Researcher: The target is a polyketide cyclase from Caldilineaceae: MTAPRFSVEATIQIHAATGAVWEKFRQVADWPRWNPEIVSARWLQGPPWEEDSVLELRHRSLFGRVVTTTAVIRMAASQDISSKTVVWESQGAGMVAVHTAQFSDNLGGCRLYARHTYHGWPALLLALLRGRQEAKLRQAMAALKAYVEQR

The starting design is a 66-residue minibinder: SEEEEKIEKAAKIVLKLVELYEEYKKSKGKNKEEIKKELLKLIKELEKVLGPKKAEEVLKFIDIFV

Structure prediction before any mutation:
Amino acid sequence: MTAPRFSVEATIQIHAATGAVWEKFRQVADWPRWNPEIVSARWLQGPPWEEDSVLELRHRSLFGRVVTTTAVIRMAASQDISSKTVVWESQGAGMVAVHTAQFSDNLGGCRLYARHTYHGWPALLLALLRGRQEAKLRQAMAALKAYVEQR
Amino acid sequence: SEEEEKIEKAAKIVLKLVELYEEYKKSKGKNKEEIKKELLKLIKELEKVLGPKKAEEVLKFIDIFV
Repeated sequence: MTAPRFSVEATIQIHAATGAVWEKFRQVADWPRWNPEIVSARWLQGPPWEEDSVLELRHRSLFGRVVTTTAVIRMAASQDISSKTVVWESQGAGMVAVHTAQFSDNLGGCRLYARHTYHGWPALLLALLRGRQEAKLRQAMAALKAYVEQR
Repeated sequence: SEEEEKIEKAAKIVLKLVELYEEYKKSKGKNKEEIKKELLKLIKELEKVLGPKKAEEVLKFIDIFV
């Protein structure tokens, strides 16, 4: 039996240069300014967005609590000047989620692809929640888009 | 199988928990107390299906990632 996992993904178009989108996204301390579920984010260890650096994220949970997780940067790669891929792995209560964001040039702007993958036996229980989890991902992406596109 | 049926049953309870918690967050007064009672019932149902240890793991997973 393979290890259980559950994934959601989405793609949006942002009407701004890829570098401008990345420059705003990489500033993790600013994440609360556009994502209402995030209370704070800061680097605990290592340089920003380098492999093995550690990020602390505090966010509002469904249960009305502020939850603290840590995330480890697993990849921060530029394929060329027009693309950036980052992967980070968040951990909490012995459980793991892997997050991917890919920023690339598209149609004079930026295509953002994002994916969340949840690992562990509780991921088996998310089968009926796919629509909700996809909607939450799209909402966060739309919020970043709005933040980046505002003057 | 028996394991698949258990997982399907637990997944249905988890869906109800998530939906009801969304309502709980928006509710006030006596309605909030009634929703809280229903949430506790669902948690007990989950414990019956999975056992208390696994049910706790699921609730922590939801709290952190869902």

How does it sit?

Modeller: Structures and outcomes here are all computed, and none has been checked by experiment. Residue names such as L125 refer to the target unless marked as the binder's; replacements are always in the binder. Binder helix 1 lies along L124, L125, L128 and L129 and reaches L62 and F63. Helix 3 covers W121 and sets the binder's F65 against M95, A97 and Y118. The binder's E22 and D63 form salt bridges with R132 and R65 respectively.

Researcher: Suppose this parent sequence acquires I to L at position 7, E to S at 57, L to E at 59 and D to A at 63. Position 7 contacts L124 and L125, 57 hydrogen-bonds to W121, 59 grazes F63, and 63 bonds to S61 and R65. Which way would binding move?

Modeller: Sharply downward, by prediction, with no reliable pose. Alanine cannot keep the polar bonds at 63, which may contribute.

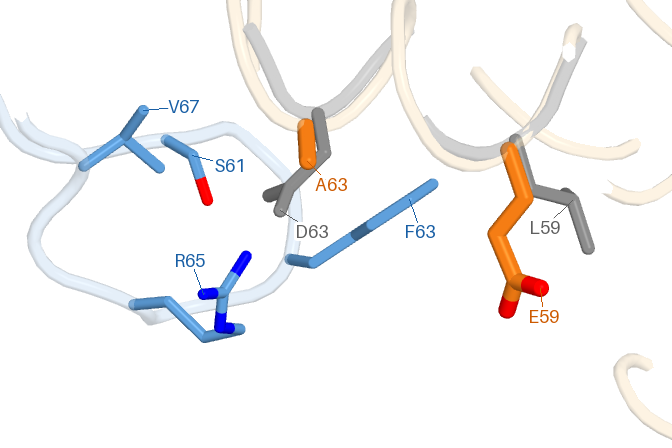
D to A at 63 and L to E at 59, overlaid on the parent pose near S61, F63 and R65, with old side chains gray, new ones orange and target residues blue. These views use one predicted model apiece and draw its polar contacts as dashes; the text follows the consensus of the predictions, so the two can differ.

Researcher: Would binding strengthen with A to I at position 11, K to R at 12, F to M at 65 and V to A at 66? Position 11 touches L125, 12 brushes L128, 65 meets A97 and Y118, and 66 bonds to R132 through its backbone.

Modeller: No, it is predicted to weaken greatly, and the placement is uncertain. Losing the ring at 65 or crowding L125 could be responsible.

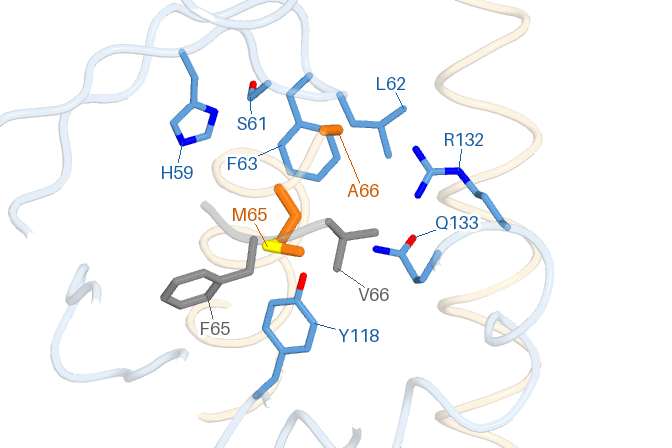
F to M at 65 and V to A at 66, overlaid on the parent pose near Y118 and R132.

Researcher: I'm tempted to drop the candidate with L to A at position 15, E to T at 57, D to E at 63 and F to W at 65. Position 15 rests on L128 and L129, 57 bonds to W121, 63 pairs with R65, and 65 meets A97 and Y118. Would I miss a better binder?

Modeller: Yes, it is predicted to bind better, and it becomes the parent sequence. Alanine retains L128, threonine meets A93 and W121, and glutamate keeps R65 while reaching V67. Tryptophan adds S90 and hydrogen bonds with Q133 and the G92 backbone. A larger ring with an NH donor plausibly suits this strand surface, though no replacement is isolated.

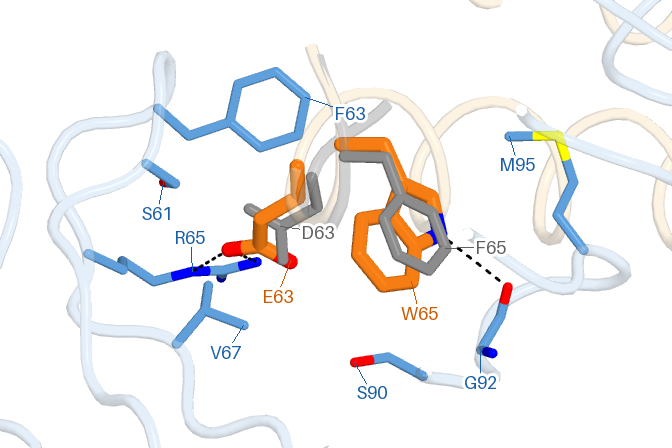
F to W at 65 and D to E at 63, with R65, V67, S90 and G92.

Researcher: Evaluate E to D at position 63, currently paired with R65, plus I to E at 64, which touches G92 and bonds to H59 through its backbone. Better, worse or equivalent?

Modeller: Worse, in the prediction. Aspartate keeps the salt bridge and adds hydrogen bonds, but 64 trades H59 and G92 for V67. A charge probably suits that spot poorly.

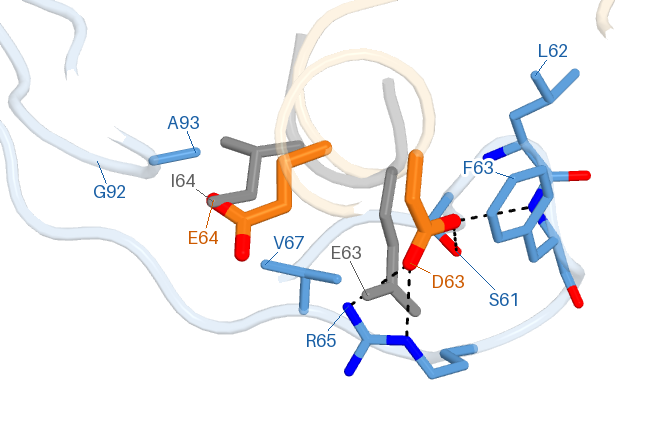
E to D at 63 and I to E at 64, with S61, R65, V67 and G92.

Researcher: Take V to T at position 18, K to L at 25, V to P at 58 and E to V at 63. Positions 18 and 25 touch L62, 58 sits on W121 and L125, and 63 pairs with R65. My colleague expects poorer binding. Is that so?

Modeller: Yes, predicted binding falls steeply and no convincing pose emerges. Proline may disrupt helix 3, and valine cannot form the salt bridge.

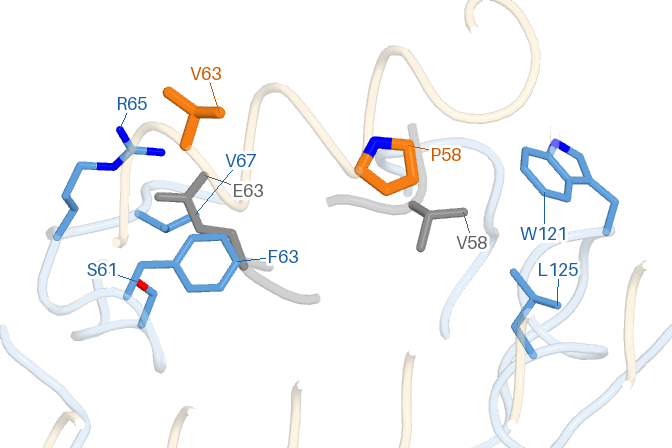
E to V at 63 and V to P at 58, overlaid on the parent pose near R65, W121 and L125.

Researcher: My supervisor asks about I to E at position 62, now against F63, with I to R at 64, now at H59 and G92. Is that a better binder?

Modeller: No, it is predicted to be far poorer. The binder shifts, with glutamate meeting H59 and arginine meeting E37. Charges seem ill suited to these two hydrophobic positions.

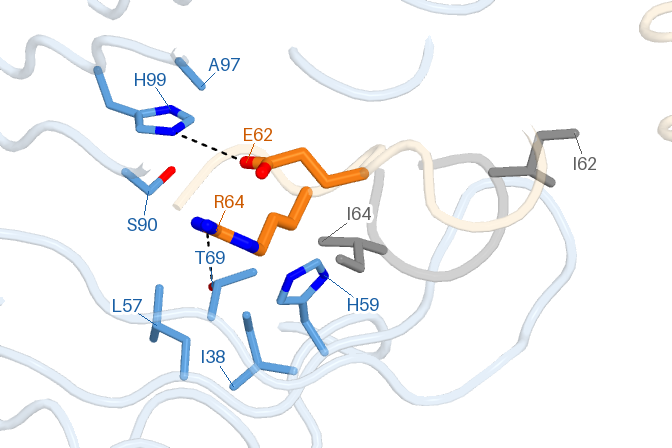
I to R at 64 and I to E at 62 near H59 and T69, with the old binder overlaid on the new pose.

Researcher: Imagine Y to D at position 21, E to R at 22, F to Y at 61 and E to D at 63. Position 21 covers L62 and F63, 22 pairs with R132, 61 contacts M95, P122 and L126, and 63 pairs with R65. Where would binding go?

Modeller: Far down, the prediction says, and the pose moves. Arginine finds no stable partner, tyrosine turns toward T69 and S90, and 63 pairs with R132 and K136 instead. Reversing the charge facing R132 may drive the rearrangement.

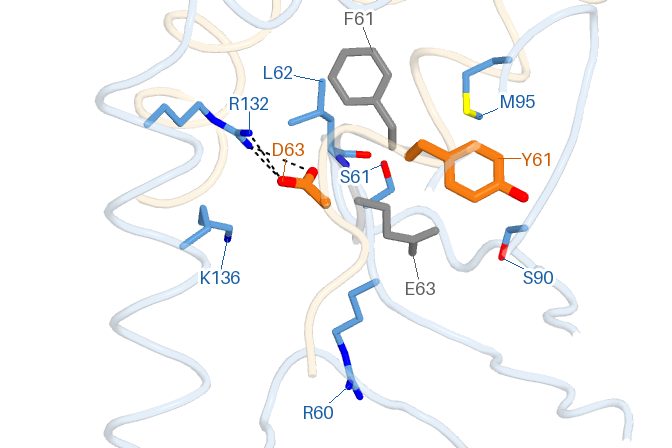
F to Y at 61 and E to D at 63 near S90, M95, R132 and K136, with the old binder overlaid on the new pose.

Researcher: With V to I at position 58, on W121 and L125, and E to M at 63, opposite R65, would binding get stronger?

Modeller: No, it is expected to weaken. Isoleucine adds P122, but the R65 salt bridge and the backbone bond from 64 to H59 disappear. Extra packing apparently doesn't repay them.

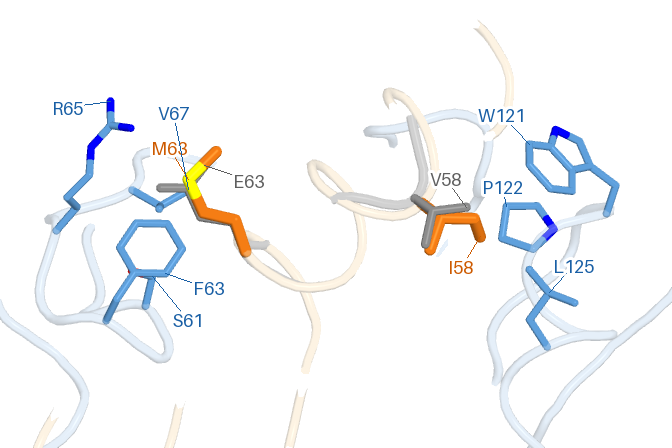
E to M at 63 and V to I at 58, with R65, W121 and P122.

Researcher: Would I miss anything by skipping A to L at position 10, V to I at 14, A to D at 15 and F to V at 61? Positions 10 and 14 touch L125, 15 touches L128, and 61 meets M95, P122 and L126.

Modeller: No, predicted binding declines heavily. Aspartate pairs with R132, but helix 1 loses much of its contact with L124 and L125, and valine misses M95. The hydrophobic fit probably matters more than the new salt bridge.

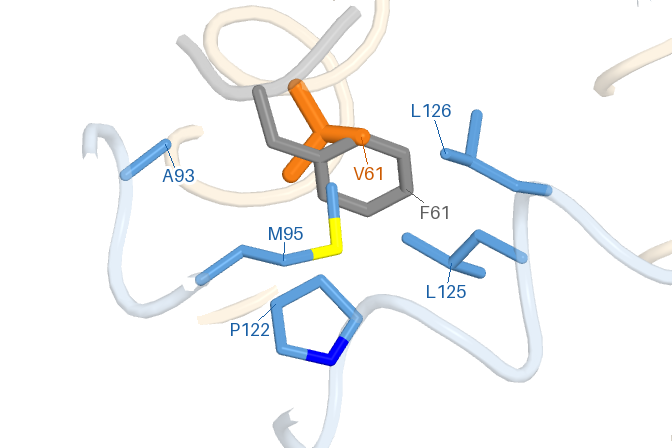
F to V at 61, with M95, P122, L125 and L126.

Researcher: How do you rate V to M at position 58, on W121 and L125, with W to M at 65, which spans S90, A97 and Y118?

Modeller: As a worse binder, computationally. Position 58 gains P122. Methionine at 65 touches Q91, A97 and Y118 but loses S90 and both hydrogen bonds, the likelier cost.

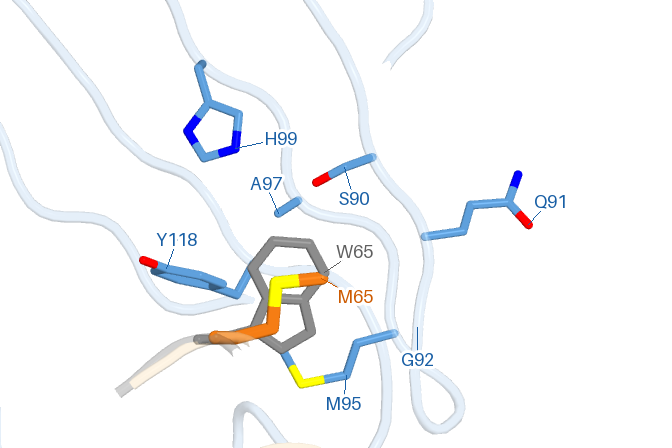
W to M at 65, with S90, G92, A97 and Y118.

Researcher: Consider A to M at position 11, K to G at 25, L to I at 50 and E to K at 63. Position 11 touches L125, 25 touches L62, 50 grazes L125, and 63 pairs with R65. Does it bind more poorly, as my colleague thinks?

Modeller: The prediction agrees with your colleague. Methionine adds L128, but 25 and 50 have no lasting contact. Lysine keeps F63 and V67 without the salt bridge, and may be repelled by R65.

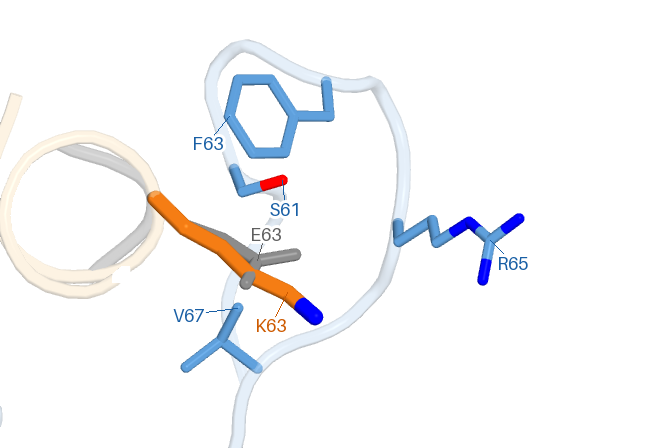
E to K at 63, with F63, R65 and V67.

Researcher: My supervisor also asks about I to F at position 64 and V to I at 66, whose backbones bond to H59 and R132 respectively. Is that better than the parent sequence?

Modeller: No, they are predicted to be on par, so the parent sequence stays. Both bonds survive; phenylalanine adds T69 and A93, and isoleucine adds L126, Q133 and K136. Larger hydrophobic groups seem tolerated, though the contacts don't explain why nothing is gained.

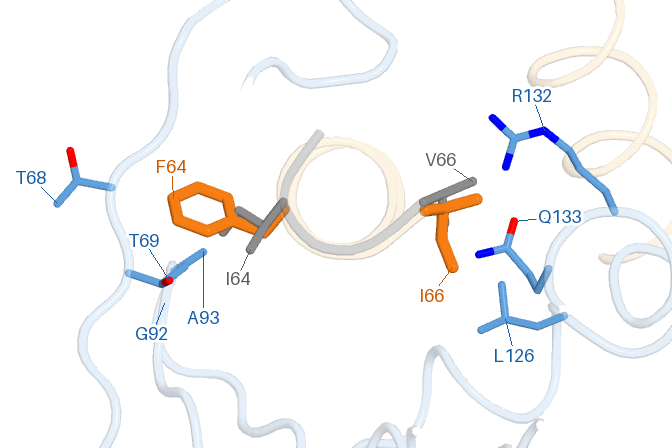
I to F at 64 and V to I at 66, with T69, A93, L126 and Q133.

Researcher: Suppose we make E to K at position 22, K to V at 54, E to D at 63 and W to F at 65. Position 22 pairs with R132, 54 touches W121, 63 pairs with R65, and 65 bonds to G92. Which direction?

Modeller: Steeply downward, as modelled. Valine keeps W121 and aspartate keeps R65, but phenylalanine loses the G92 hydrogen bond. Lysine puts positive charge beside R132, a likely penalty.

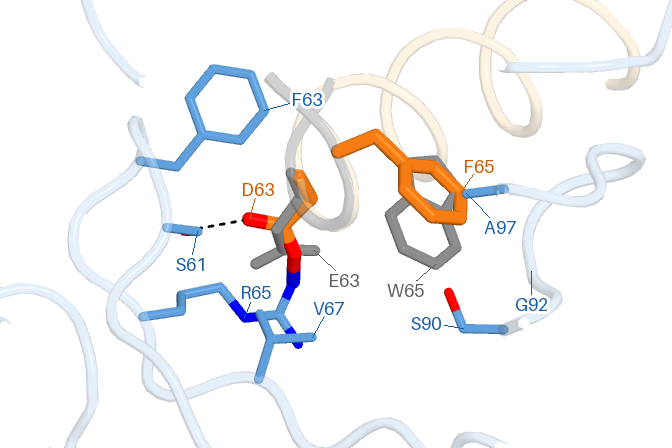
W to F at 65 and E to D at 63, with S61, R65, G92 and A97.

Researcher: Would E to S at position 63, R65's partner, and V to D at 66, backbone-bonded to R132, strengthen binding?

Modeller: No, a large loss is predicted, without a trustworthy pose. Serine gives up the salt bridge, and aspartate may be too polar for the binder's tail.

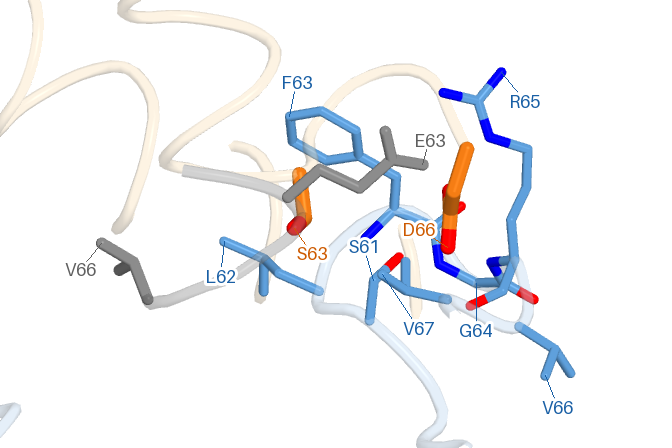
E to S at 63 and V to D at 66, overlaid on the parent pose near S61, F63 and R65.

Researcher: I might drop E to Y at position 19, which has no stable contact, with F to M at 61, on M95, P122 and L126. Would I lose a better binder?

Modeller: Yes, predicted binding improves, and this becomes the parent sequence. Tyrosine reaches L129 and R132, while methionine keeps all three partners. A ring against leucine and arginine is a plausible source of the gain, though methionine may share the credit.

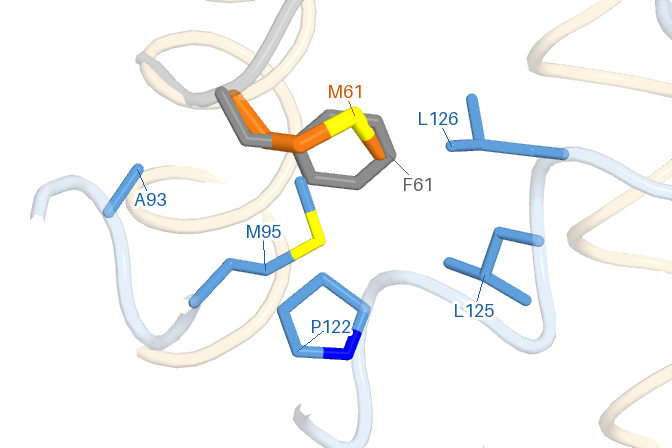
F to M at 61, with M95, P122 and L126.

Researcher: Evaluate Y to V at position 19, now on L129 and R132, with L to T at 59, which skims F63.

Modeller: Predicted to be worse. Threonine settles against F63, but valine loses both partners, probably because it is too short. That supports a role for the tyrosine.

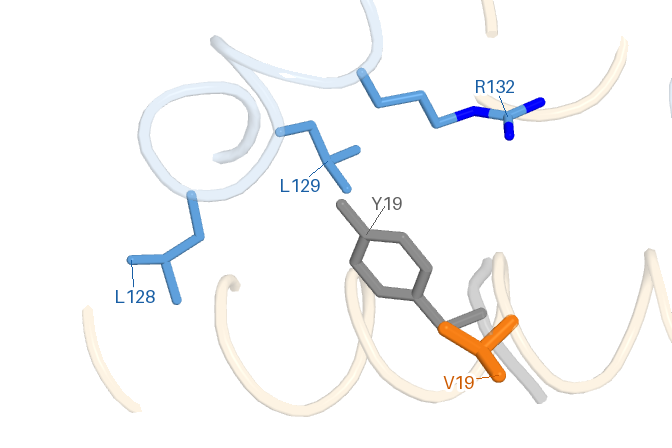
Y to V at 19, with L128, L129 and R132.

Researcher: Take A to L at position 11, A to G at 15, M to G at 61 and E to Q at 63. Position 11 touches L125, 15 touches L128 and L129, 61 meets M95, P122 and L126, and 63 pairs with R65. Is my colleague justified in expecting weaker binding?

Modeller: Yes, it is predicted to be much weaker, with no dependable pose. The glycines remove packing and may loosen both helices, while glutamine lacks the charge.

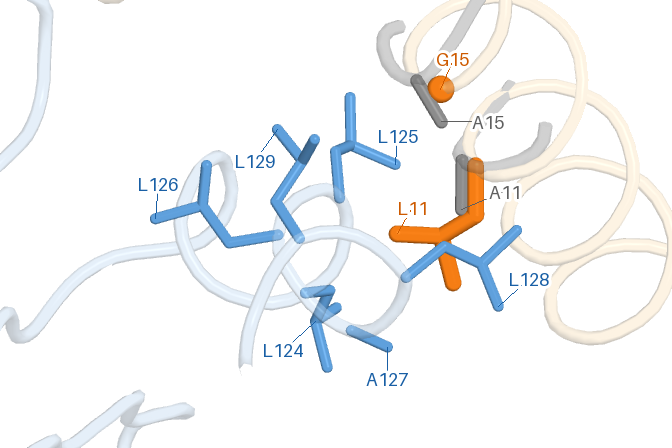
A to L at 11 and A to G at 15, overlaid on the parent pose near L125, L128 and L129.

Researcher: Which design comes out best?

Modeller: The one carrying A15, Y19, T57, M61, E63 and W65 in the binder. It has a confidently modelled interface and is predicted to bind better than the start: SEEEEKIEKAAKIVAKLVYLYEEYKKSKGKNKEEIKKELLKLIKELEKVLGPKKAETVLKMIEIWV

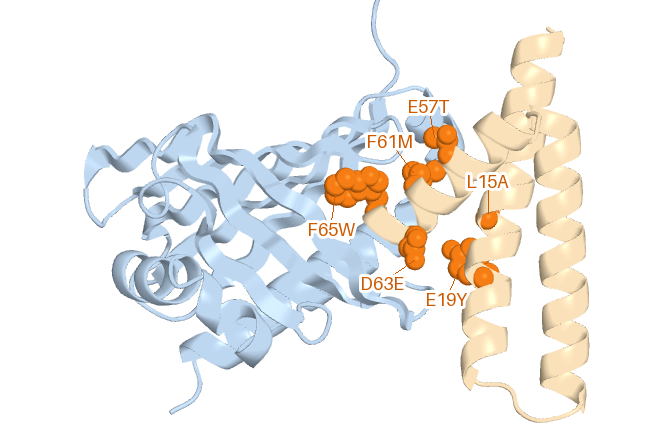
The final complex, with the target pale blue, the binder pale orange and side chains that differ from the start as orange spheres.

Researcher: What does this target want from a binder?

Modeller: The predictions favor small to medium nonpolar residues at binder positions 10, 11, 14, 15 and 18 along the target's leucines, with tyrosines at 19 and 21. They favor hydrophobic residues at 58, 61, 62, 64 and 66, and tryptophan at 65 for both packing and hydrogen bonding. Acidic residues belong at 22 and 63, facing R132 and R65.

They disfavor removing or reversing those charges, adding charge at 62, 64 or 66, shrinking 19, 61 or 65, and putting proline or glycine in the contacting helices. Because replacements always come in groups, each preference is an inference.